# Design review: a minibinder against a Bradyrhizobium core-binding domain protein

The target is a core-binding (CB) domain-containing protein from Bradyrhizobium, and the sequence below may be one domain of it. The binder is a 65-residue minibinder.

Target sequence: MAGRLKPLDVERQTKPGKYADGDGLYLIITGPTSKSWSYRYWKDGKERWHGLGSLKEVSLKDARLARDAARLRVKGDRSTAGVDIVQERRKAREESKAIEAKVGLPTFEECAEVYIRTNWSTWSVKHRDQWPSSLKRYAYPTIGKLTIPEIKPSHMYDLLKPIWVEKRETANRVRGRIETIIAKNVDIDDPDFRNPAELTRQLREKLPKRPKRMMMLKLQ

Starting design: MSPEAKLLRQMVIEVRQNPDTKSMDPIYEKYIEELGEFSGNGSPQSQFSLAHLDYYYEKAKEAER

Modelled complex:
Amino acid sequence: MAGRLKPLDVERQTKPGKYADGDGLYLIITGPTSKSWSYRYWKDGKERWHGLGSLKEVSLKDARLARDAARLRVKGDRSTAGVDIVQERRKAREESKAIEAKVGLPTFEECAEVYIRTNWSTWSVKHRDQWPSSLKRYAYPTIGKLTIPEIKPSHMYDLLKPIWVEKRETANRVRGRIETIIAKNVDIDDPDFRNPAELTRQLREKLPKRPKRMMMLKLQ
Amino acid sequence: MSPEAKLLRQMVIEVRQNPDTKSMDPIYEKYIEELGEFSGNGSPQSQFSLAHLDYYYEKAKEAER
């Protein structure tokens, strides 16, 4: 039977618990002054509890209206698939957190340019040529616009794979230069940092193997 | 996050919100002082933080041309 809660009972009840009104609406009490509304539903085999607001801000009447609206959203119709409201909010929150984590961080290209400028006067003519050109050619297309925390071992695999066999010496130099730039731009106090450009056993085993014939040509 | 890393992040946000050279003069004066405190302590990160400030200042000047 829908509409089981009475306004007076909602005000008077202080015992912690979940009190059903019907059609998925519940009054949730966790303390004498901590009362809120939730909509319980099932979607894709999962039970969900969608918050509808505090009793301080949402009356029983308005909670019922909000429950009816949420129920229509979850159920959907012939032209619109129903939605998992809780899952959509979780996804949106996680996306917002990821965006905020990137705000105010330099990109790899910016970090590389700073590194090159800082070391310029101490470098040989060879280093002054090779550092900018190799990074521009082999690193920036894959990681140049990424922030340091966004760079993963899979990006290193992607940028090294095309040159690992045919240009092994260049590939090793590029990997080492990326590793150095990343290391200089990580908080020295971050105990959880692991350099994604490190040539781990896992990365080495995934990169293509050098053919025996190619190795012979390099030795000649 | 270290105080130096928080300060660098705060500086980059402020720089990106104010890309022209006139806006960069107050930002540069503010952050050269604040980052200079860490540089006086000899922190390896402080030198790169100051280099980032200089880079963004120069980029803002280049964008005006």

## The site

The target's site combines helical residues, among them Glu100, Glu110, Glu113, Val114 and Arg117, with two loop stretches, Val103 to Thr107 and Val186 to Asp187. The binder meets it mainly through its helices 1 and 3. All structures and outcomes here are computed, not measured, so real experiments could disagree with them. Each variant was compared with the current lead, which at first was the starting design.

## The binder's first loop and the Arg117 side

The first variant carried alanine in place of Ser2, methionine in place of Ala5, glutamine in place of Arg16 and arginine in place of Glu58. Together, these changes were predicted to render the binder much less potent at binding the target. In the lead, the Arg16 side chain hydrogen-bonded to the backbone of target Leu105 and formed a salt bridge with target Glu110, while Ser2 hydrogen-bonded to target Asp187. The variant could not be placed reliably, so its own contacts are unknown. Neutral glutamine cannot pair with Glu110's charge, which may be part of the loss. The starting design remained the current lead.

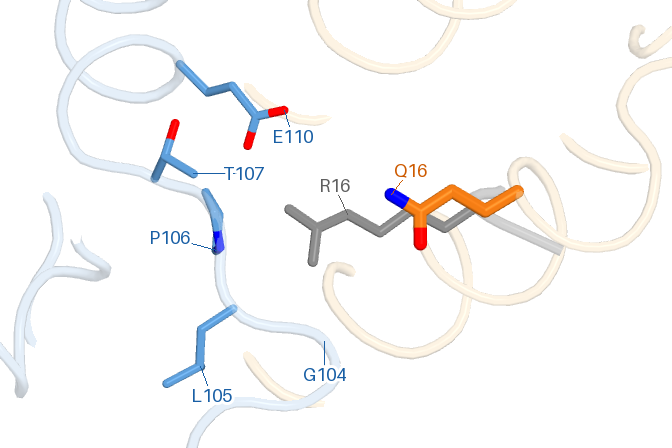
Glutamine in place of Arg16, laid onto the earlier design's pose, with the old side chain gray, the new one orange and target residues Leu105 and Glu110 among those in blue. In every panel, a dashed line is a polar contact in that particular model; a bond that most other predictions lack is treated as absent in the text.

The next variant had alanine in place of Ser2, valine in place of Tyr55 and leucine in place of Glu58. Per the model, binding moved sharply downward relative to the current lead, which was kept. Tyr55 had rested against target Glu110, Glu113, Val114 and Arg117. The variant's contacts could not be modelled with confidence, but valine is smaller and has no aromatic ring, so it probably covered less of that surface.

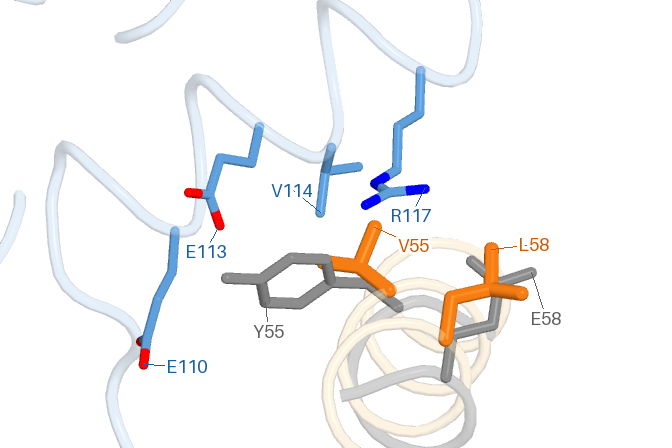
Valine in place of Tyr55 and leucine in place of Glu58, near target residues Glu110, Glu113, Val114 and Arg117.

Another variant combined asparagine in place of Ser2, glutamine in place of Leu8 and glutamine in place of Tyr55. Basically, these changes pushed predicted binding far downward, and the lead stood. Leu8 had made only slight contact with target Gly104, whereas Tyr55 had its four neighbors. Glutamine is polar but lacks the ring, a plausible weakness, though no dependable model shows what replaced the old contacts.

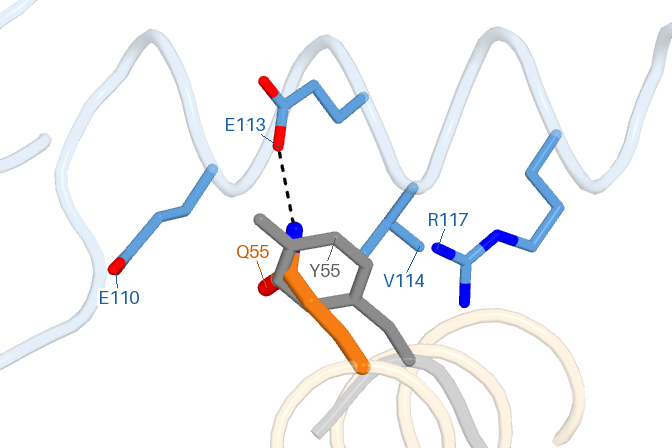
Glutamine in place of Tyr55, with target residues Glu110, Glu113, Val114 and Arg117.

## The Gly104 loop and the face of helix 3

Glutamate in place of Arg9, glutamate in place of Gln45 and asparagine in place of Glu58 came next. Incorporating them was predicted to reduce affinity, so the lead was unchanged. Arg9's side chain had hydrogen-bonded to the backbone of target Glu100, Ala101 and Val103, and Gln45's to the backbone of target Val186. The new contacts are uncertain. One likely problem is that both glutamates brought negative charge close to acidic target residues, Glu100 and Asp187.

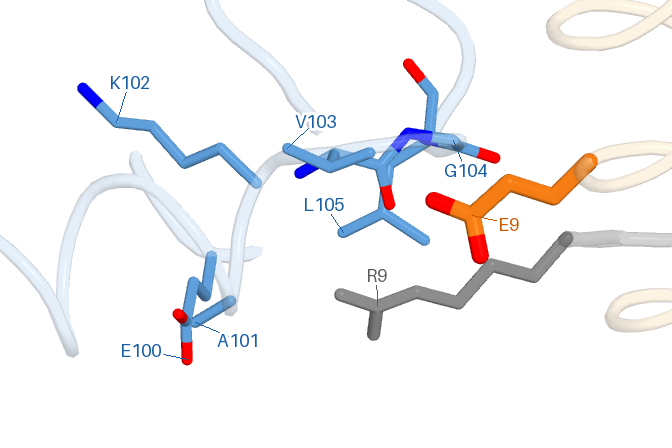
Glutamate in place of Arg9, laid onto the earlier design's pose, with target residues Glu100 to Leu105.

A smaller variant paired threonine in place of Leu8 with alanine in place of Tyr55. The model rendered the binder less potent at binding the target, and the lead was retained. Alanine is too small to fill the space of Tyr55 beside target Val114 and Arg117, which may account for the loss. The variant's interface was not resolved well enough to confirm it.

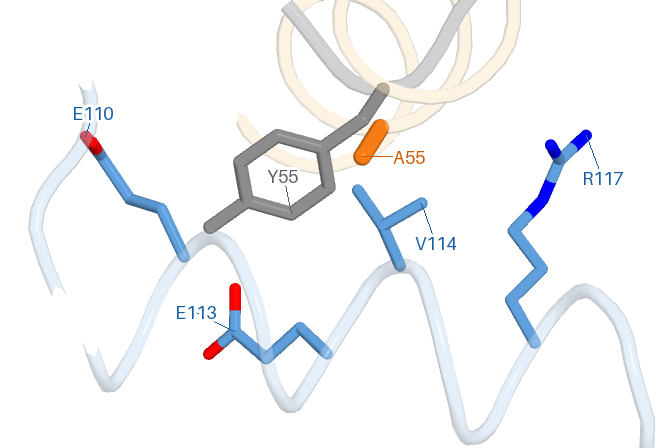
Alanine in place of Tyr55, with target residues Glu110, Glu113, Val114 and Arg117.

The following variant carried phenylalanine in place of Met1, asparagine in place of Arg16, tryptophan in place of Phe48 and alanine in place of Glu62. Per the model, binding moved far downward, leaving the lead in place. Met1, Phe48 and Glu62 had made only light contact with the target, while Arg16 held target Leu105 and Glu110. Uncharged asparagine could not keep that salt bridge, a probable contributor, although the variant's placement was unreliable.

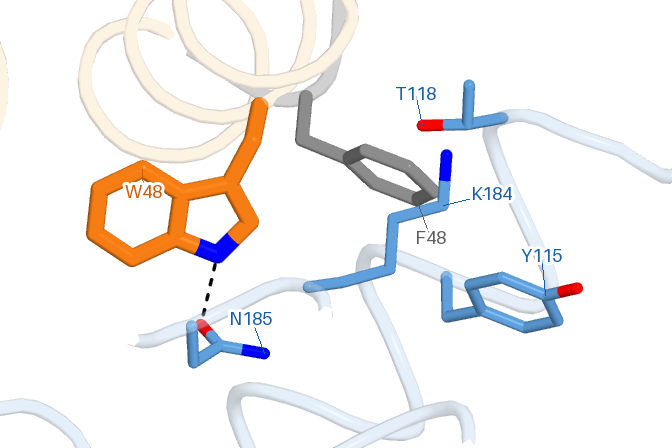
Tryptophan in place of Phe48, with target residues Tyr115, Thr118, Lys184 and Asn185.

Lysine in place of Arg9, leucine in place of Phe48, glutamate in place of His52 and arginine in place of Glu62 were then combined. Basically, this pushed predicted binding downward, and the lead did not change. His52 had rested against target Pro106, Cys111 and Val114 and hydrogen-bonded to target Asn185. Glutamate's charge may suit that largely nonpolar patch poorly. With no trustworthy model of the variant, the four changes cannot be separated.

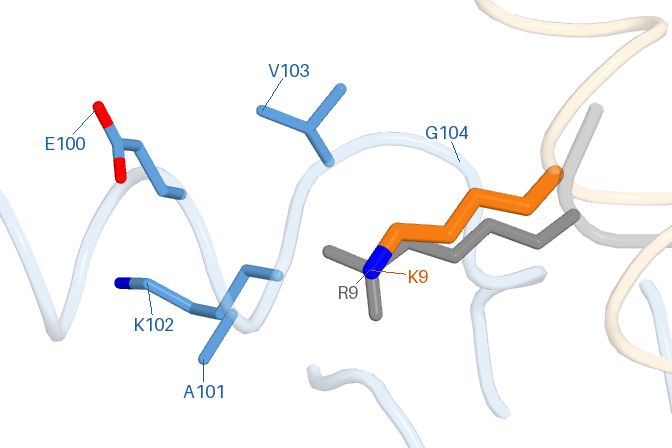
Lysine in place of Arg9, laid onto the earlier design's pose, with target residues Glu100 to Gly104.

Next came alanine in place of Val12, isoleucine in place of Tyr55 and leucine in place of Glu58. Incorporating these changes was predicted to reduce affinity greatly, so the lead carried over. Val12 had sat against target Gly104, and Tyr55 in its usual place by target Glu110 and Arg117. Isoleucine is greasy but has neither ring nor hydroxyl, which may have mattered. The variant's own contacts remained unclear.

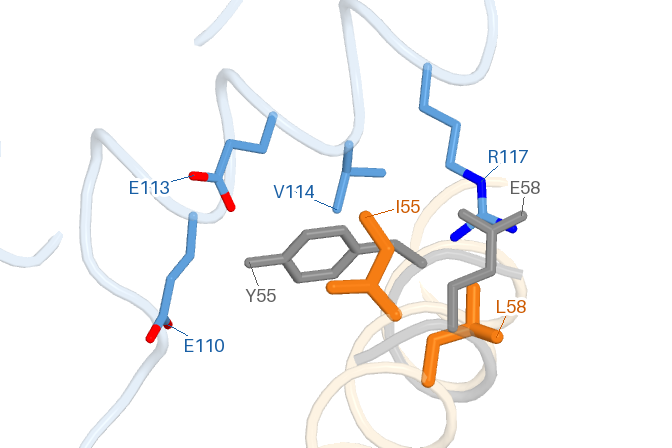
Isoleucine in place of Tyr55 and leucine in place of Glu58, with target residues Glu110, Glu113, Val114 and Arg117.

## The Val186 to Ile188 edge

This variant had lysine in place of Leu8 and isoleucine in place of Gln45. The pair was predicted to render the binder more potent at binding the target, and the variant became the current lead. The contacts do not readily explain why. Ile45 gave up Gln45's hydrogen bond to the backbone of target Val186 and kept only light contact there, while Lys8 lightly met target Pro106 and Asn185. Elsewhere, Tyr55 gained a hydrogen bond to target Glu113, which may have helped, but Lys59 came near the like-charged target Arg117.

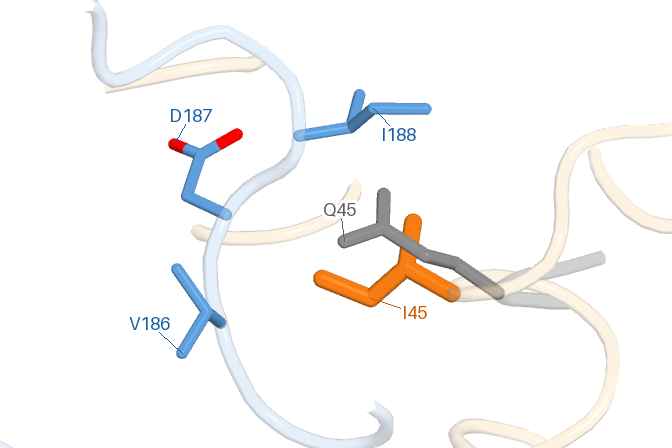
Isoleucine in place of Gln45, with target residues Val186, Asp187 and Ile188.

On that lead, tyrosine replaced Arg9, alanine replaced Pro44, glutamine replaced Phe48 and arginine replaced Tyr55. Per the model, binding moved far downward, and the lead was kept. Arg9 and Tyr55 had held their hydrogen bonds, and Phe48 had rested against target Tyr115, Thr118 and Lys184. The loss of the ring at position 55 is a reasonable suspect, but the variant's contacts could not be modelled dependably.

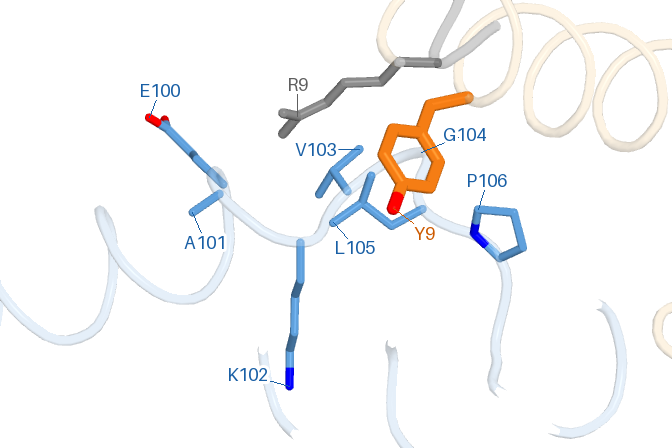
Tyrosine in place of Arg9, laid onto the earlier design's pose, with target residues Glu100 to Pro106.

Arginine in place of Phe48, phenylalanine in place of His52 and glutamine in place of Lys61 followed. Basically, these changes pushed predicted binding upward, giving a new current lead. Arg48 hydrogen-bonded to the backbone of target Lys184 and formed a salt bridge with target Asp187. Phe52 lost His52's hydrogen bond to target Asn185 but lay against target Pro106, Glu110, Cys111 and Val114. Position 61 had no lasting contact either way, and Ser2 lost its bonds to Asp187. Arg48's pairing of opposite charges probably helped, though its share is not isolated.

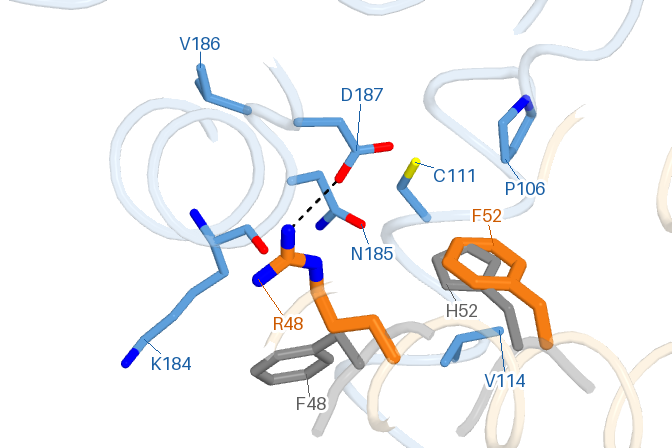
Phenylalanine in place of His52 and arginine in place of Phe48, with target residues Pro106, Cys111, Val114 and Asn185 to Asp187 among those drawn.

The next variant put serine in place of Arg48, tyrosine in place of Phe52 and lysine in place of Tyr55. Incorporating them was predicted to reduce affinity greatly, and the lead stayed. The binder was modelled in a different position on the target: Tyr52 hydrogen-bonded to target Glu100, and Lys55 formed salt bridges with target Asp187 and Asp189. Those new contacts seemingly did not repay the old ones, perhaps because short serine could not replace Arg48's charge pairing.

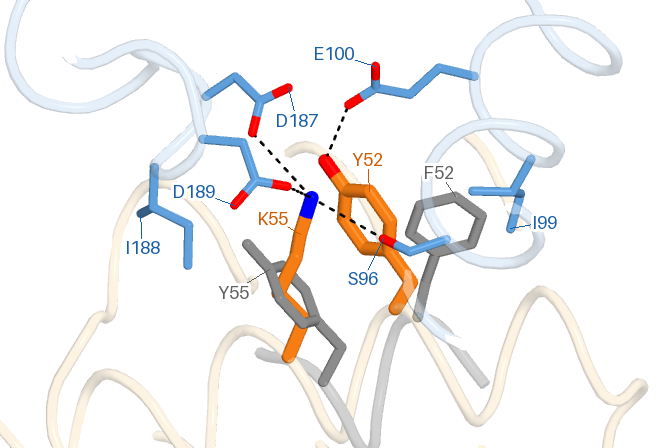
Lysine in place of Tyr55 and tyrosine in place of Phe52, with the old binder laid onto the new pose and target residues Ser96, Ile99, Glu100, Asp187, Ile188 and Asp189.

## The middle of helix 3 and the outward positions

Leucine in place of Ala51, aspartate in place of Glu58 and aspartate in place of Glu64 were introduced together. They were predicted to render the binder more potent at binding the target, and were carried forward as the current lead. Leu51 rested firmly against target Val114, which Ala51 had only grazed. Asp58 kept Glu58's salt bridge with target Arg117, and position 64 stayed clear of the target. Leucine's larger nonpolar surface beside Val114 is a likely benefit.

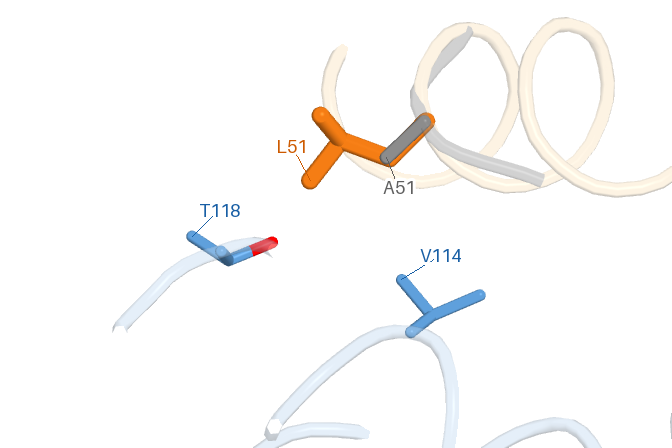
Leucine in place of Ala51, with target residues Val114 and Thr118.

Then came isoleucine in place of Leu7, valine in place of Thr21, isoleucine in place of Pro26 and alanine in place of Ser46. Per the model, binding moved upward, and this variant became the current lead. None of the four positions held a lasting target contact before or after. Arg9 did come to rest against target Glu100, but the contacts give no direct explanation. A steadier binder fold is possible, but unproven.

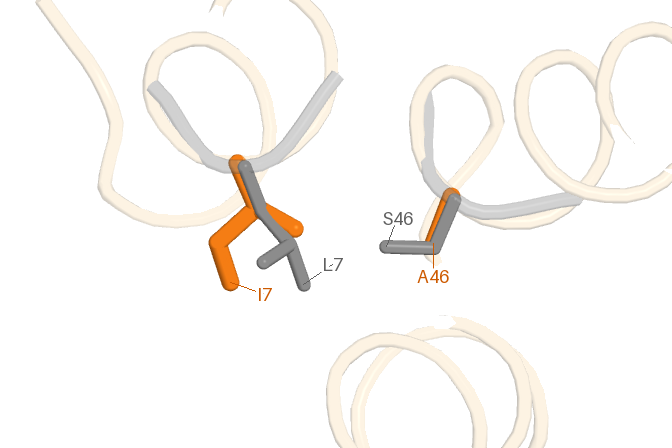
Isoleucine in place of Leu7 and alanine in place of Ser46, with no target residue close enough to be drawn.

## The Glu110 and Arg117 surface

Aspartate in place of Ile45, tryptophan in place of Phe52 and phenylalanine in place of Tyr56 were tried next. Basically, they pushed predicted binding far downward, so the lead held. Trp52 kept all four of Phe52's target neighbors, but Phe56 lost Tyr56's hydrogen bond to target Glu110. Lys8 also lost a salt bridge with target Asp187, while Lys59 gained one with target Glu113. Phenylalanine has no hydroxyl to bond with Glu110, which may explain part of the drop.

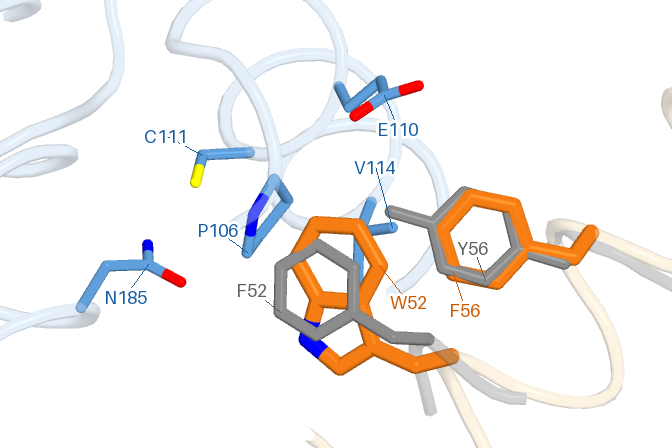
Tryptophan in place of Phe52 and phenylalanine in place of Tyr56, with target residues Pro106, Glu110, Cys111, Val114 and Asn185.

Another variant had glutamine in place of Arg16, isoleucine in place of Tyr55 and glutamate in place of Asp58. Incorporating these was predicted to reduce affinity greatly, and the lead was kept. Gln16 still hydrogen-bonded to the backbone of target Leu105 but lost the salt bridge with target Glu110. Ile55 lost contact with Glu110 and the hydrogen bond to target Glu113. Glu58 preserved the salt bridge with target Arg117, so the damage more likely came from the polar and charged contacts lost at 16 and 55.

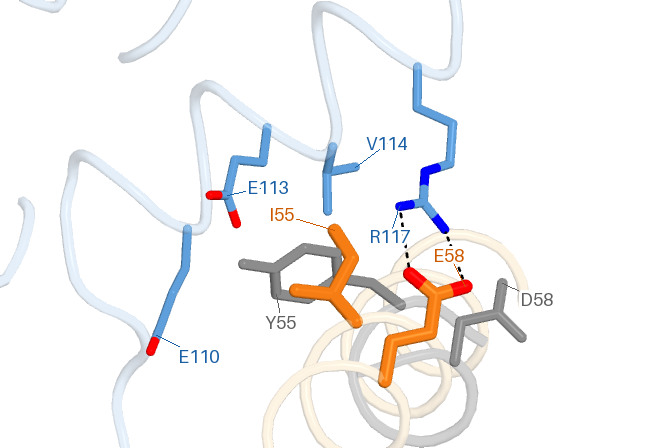
Isoleucine in place of Tyr55 and glutamate in place of Asp58, with target residues Glu110, Glu113, Val114 and Arg117.

## The Leu105 and Glu100 contacts

Valine in place of Ala5 and histidine in place of Arg16 formed the next variant. The two changes were predicted to render the binder much less potent at binding the target, and the lead was unchanged. The binder was modelled in a different position, where His16 had no lasting target contact and Val5 came only lightly near target Asp189. Histidine is shorter than arginine and often uncharged, so it was probably a poor substitute beside target Glu110.

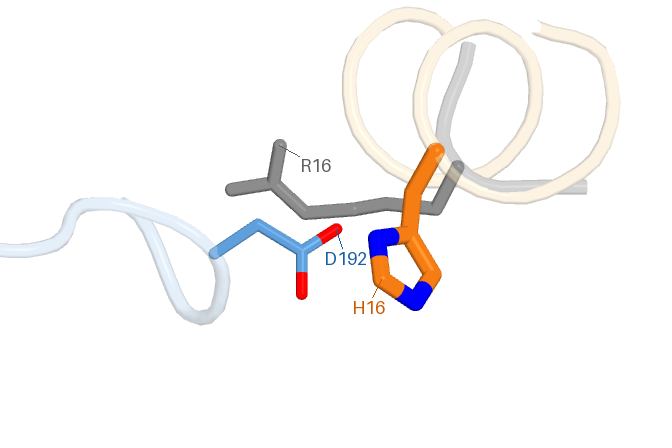
Histidine in place of Arg16, with the old binder laid onto the new pose and target residue Asp192.

The last variant carried histidine in place of Arg9 and glutamate in place of Arg48. Per the model, binding moved far downward, and the lead stood. His9 hydrogen-bonded to the backbone of target Gly104 but lost Arg9's bonds to the backbone of target Glu100 and Val103. Glu48 exchanged a hydrogen bond to the backbone of target Lys184 for a salt bridge with that residue. Reversing the charge at 48 close to target Asp187 may have hurt, as the salt bridge between Lys8 and Asp187 also disappeared.

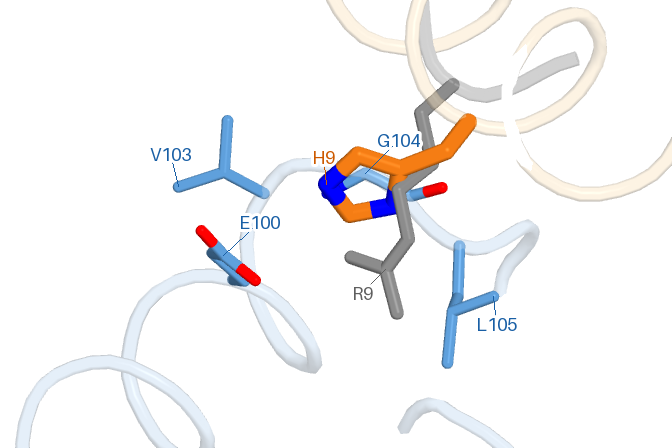
Histidine in place of Arg9, with target residues Glu100, Val103, Gly104 and Leu105.

The best design overall was therefore the variant with Ile7, Val21, Ile26 and Ala46, built on the earlier gains. It was predicted to bind far more strongly than the starting design.

Final design: MSPEAKIKRQMVIEVRQNPDVKSMDIIYEKYIEELGEFSGNGSPIAQRSLLFLDYYYDKAQEADR

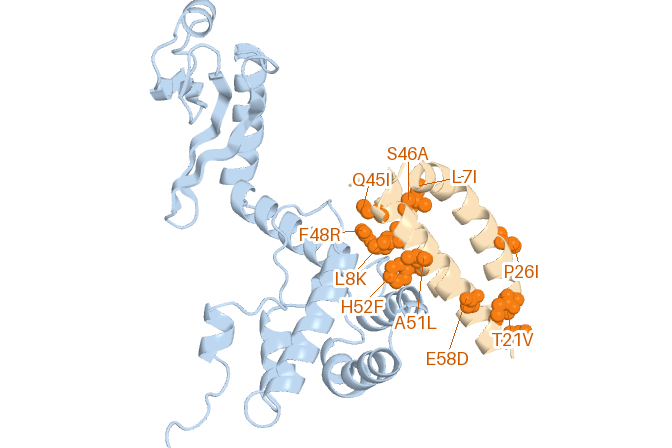
The whole final complex, with the target pale blue, the binder pale orange and the side chains that differ from the start shown as orange spheres.

## What this target wants from a binder

The predictions favor two arginines on helix 1. Arg9 reaches the backbone of target Glu100 and Val103, and glutamate, lysine, tyrosine and histidine there all appeared in weaker variants. Arg16 joins the backbone of target Leu105 to the charge of target Glu110, and glutamine, asparagine and histidine fared no better. None of these replacements was tested alone.

On helix 3, the predictions favor tyrosine at 55, against target Glu110, Glu113, Val114 and Arg117. Small, aliphatic, polar and basic replacements all came in losing combinations. Tyr56, with its hydroxyl near Glu110, also looks worth keeping, on the evidence of one mixed variant. Position 52 seems to suit phenylalanine, and position 51 leucine, beside target Val114. An acid at 58 can pair with target Arg117, whether aspartate or glutamate.

Near target Asp187, positive charge looks useful: Lys8 and Arg48 both arrived in improved variants. Acids at 45 or 48 are best avoided, since each appeared only in weaker ones. Ser2's hydrogen bonds to Asp187 seem dispensable, as they vanished in a variant that improved. Finally, positions away from the target deserve attention too, because four such changes together brought a predicted gain that the contacts do not explain.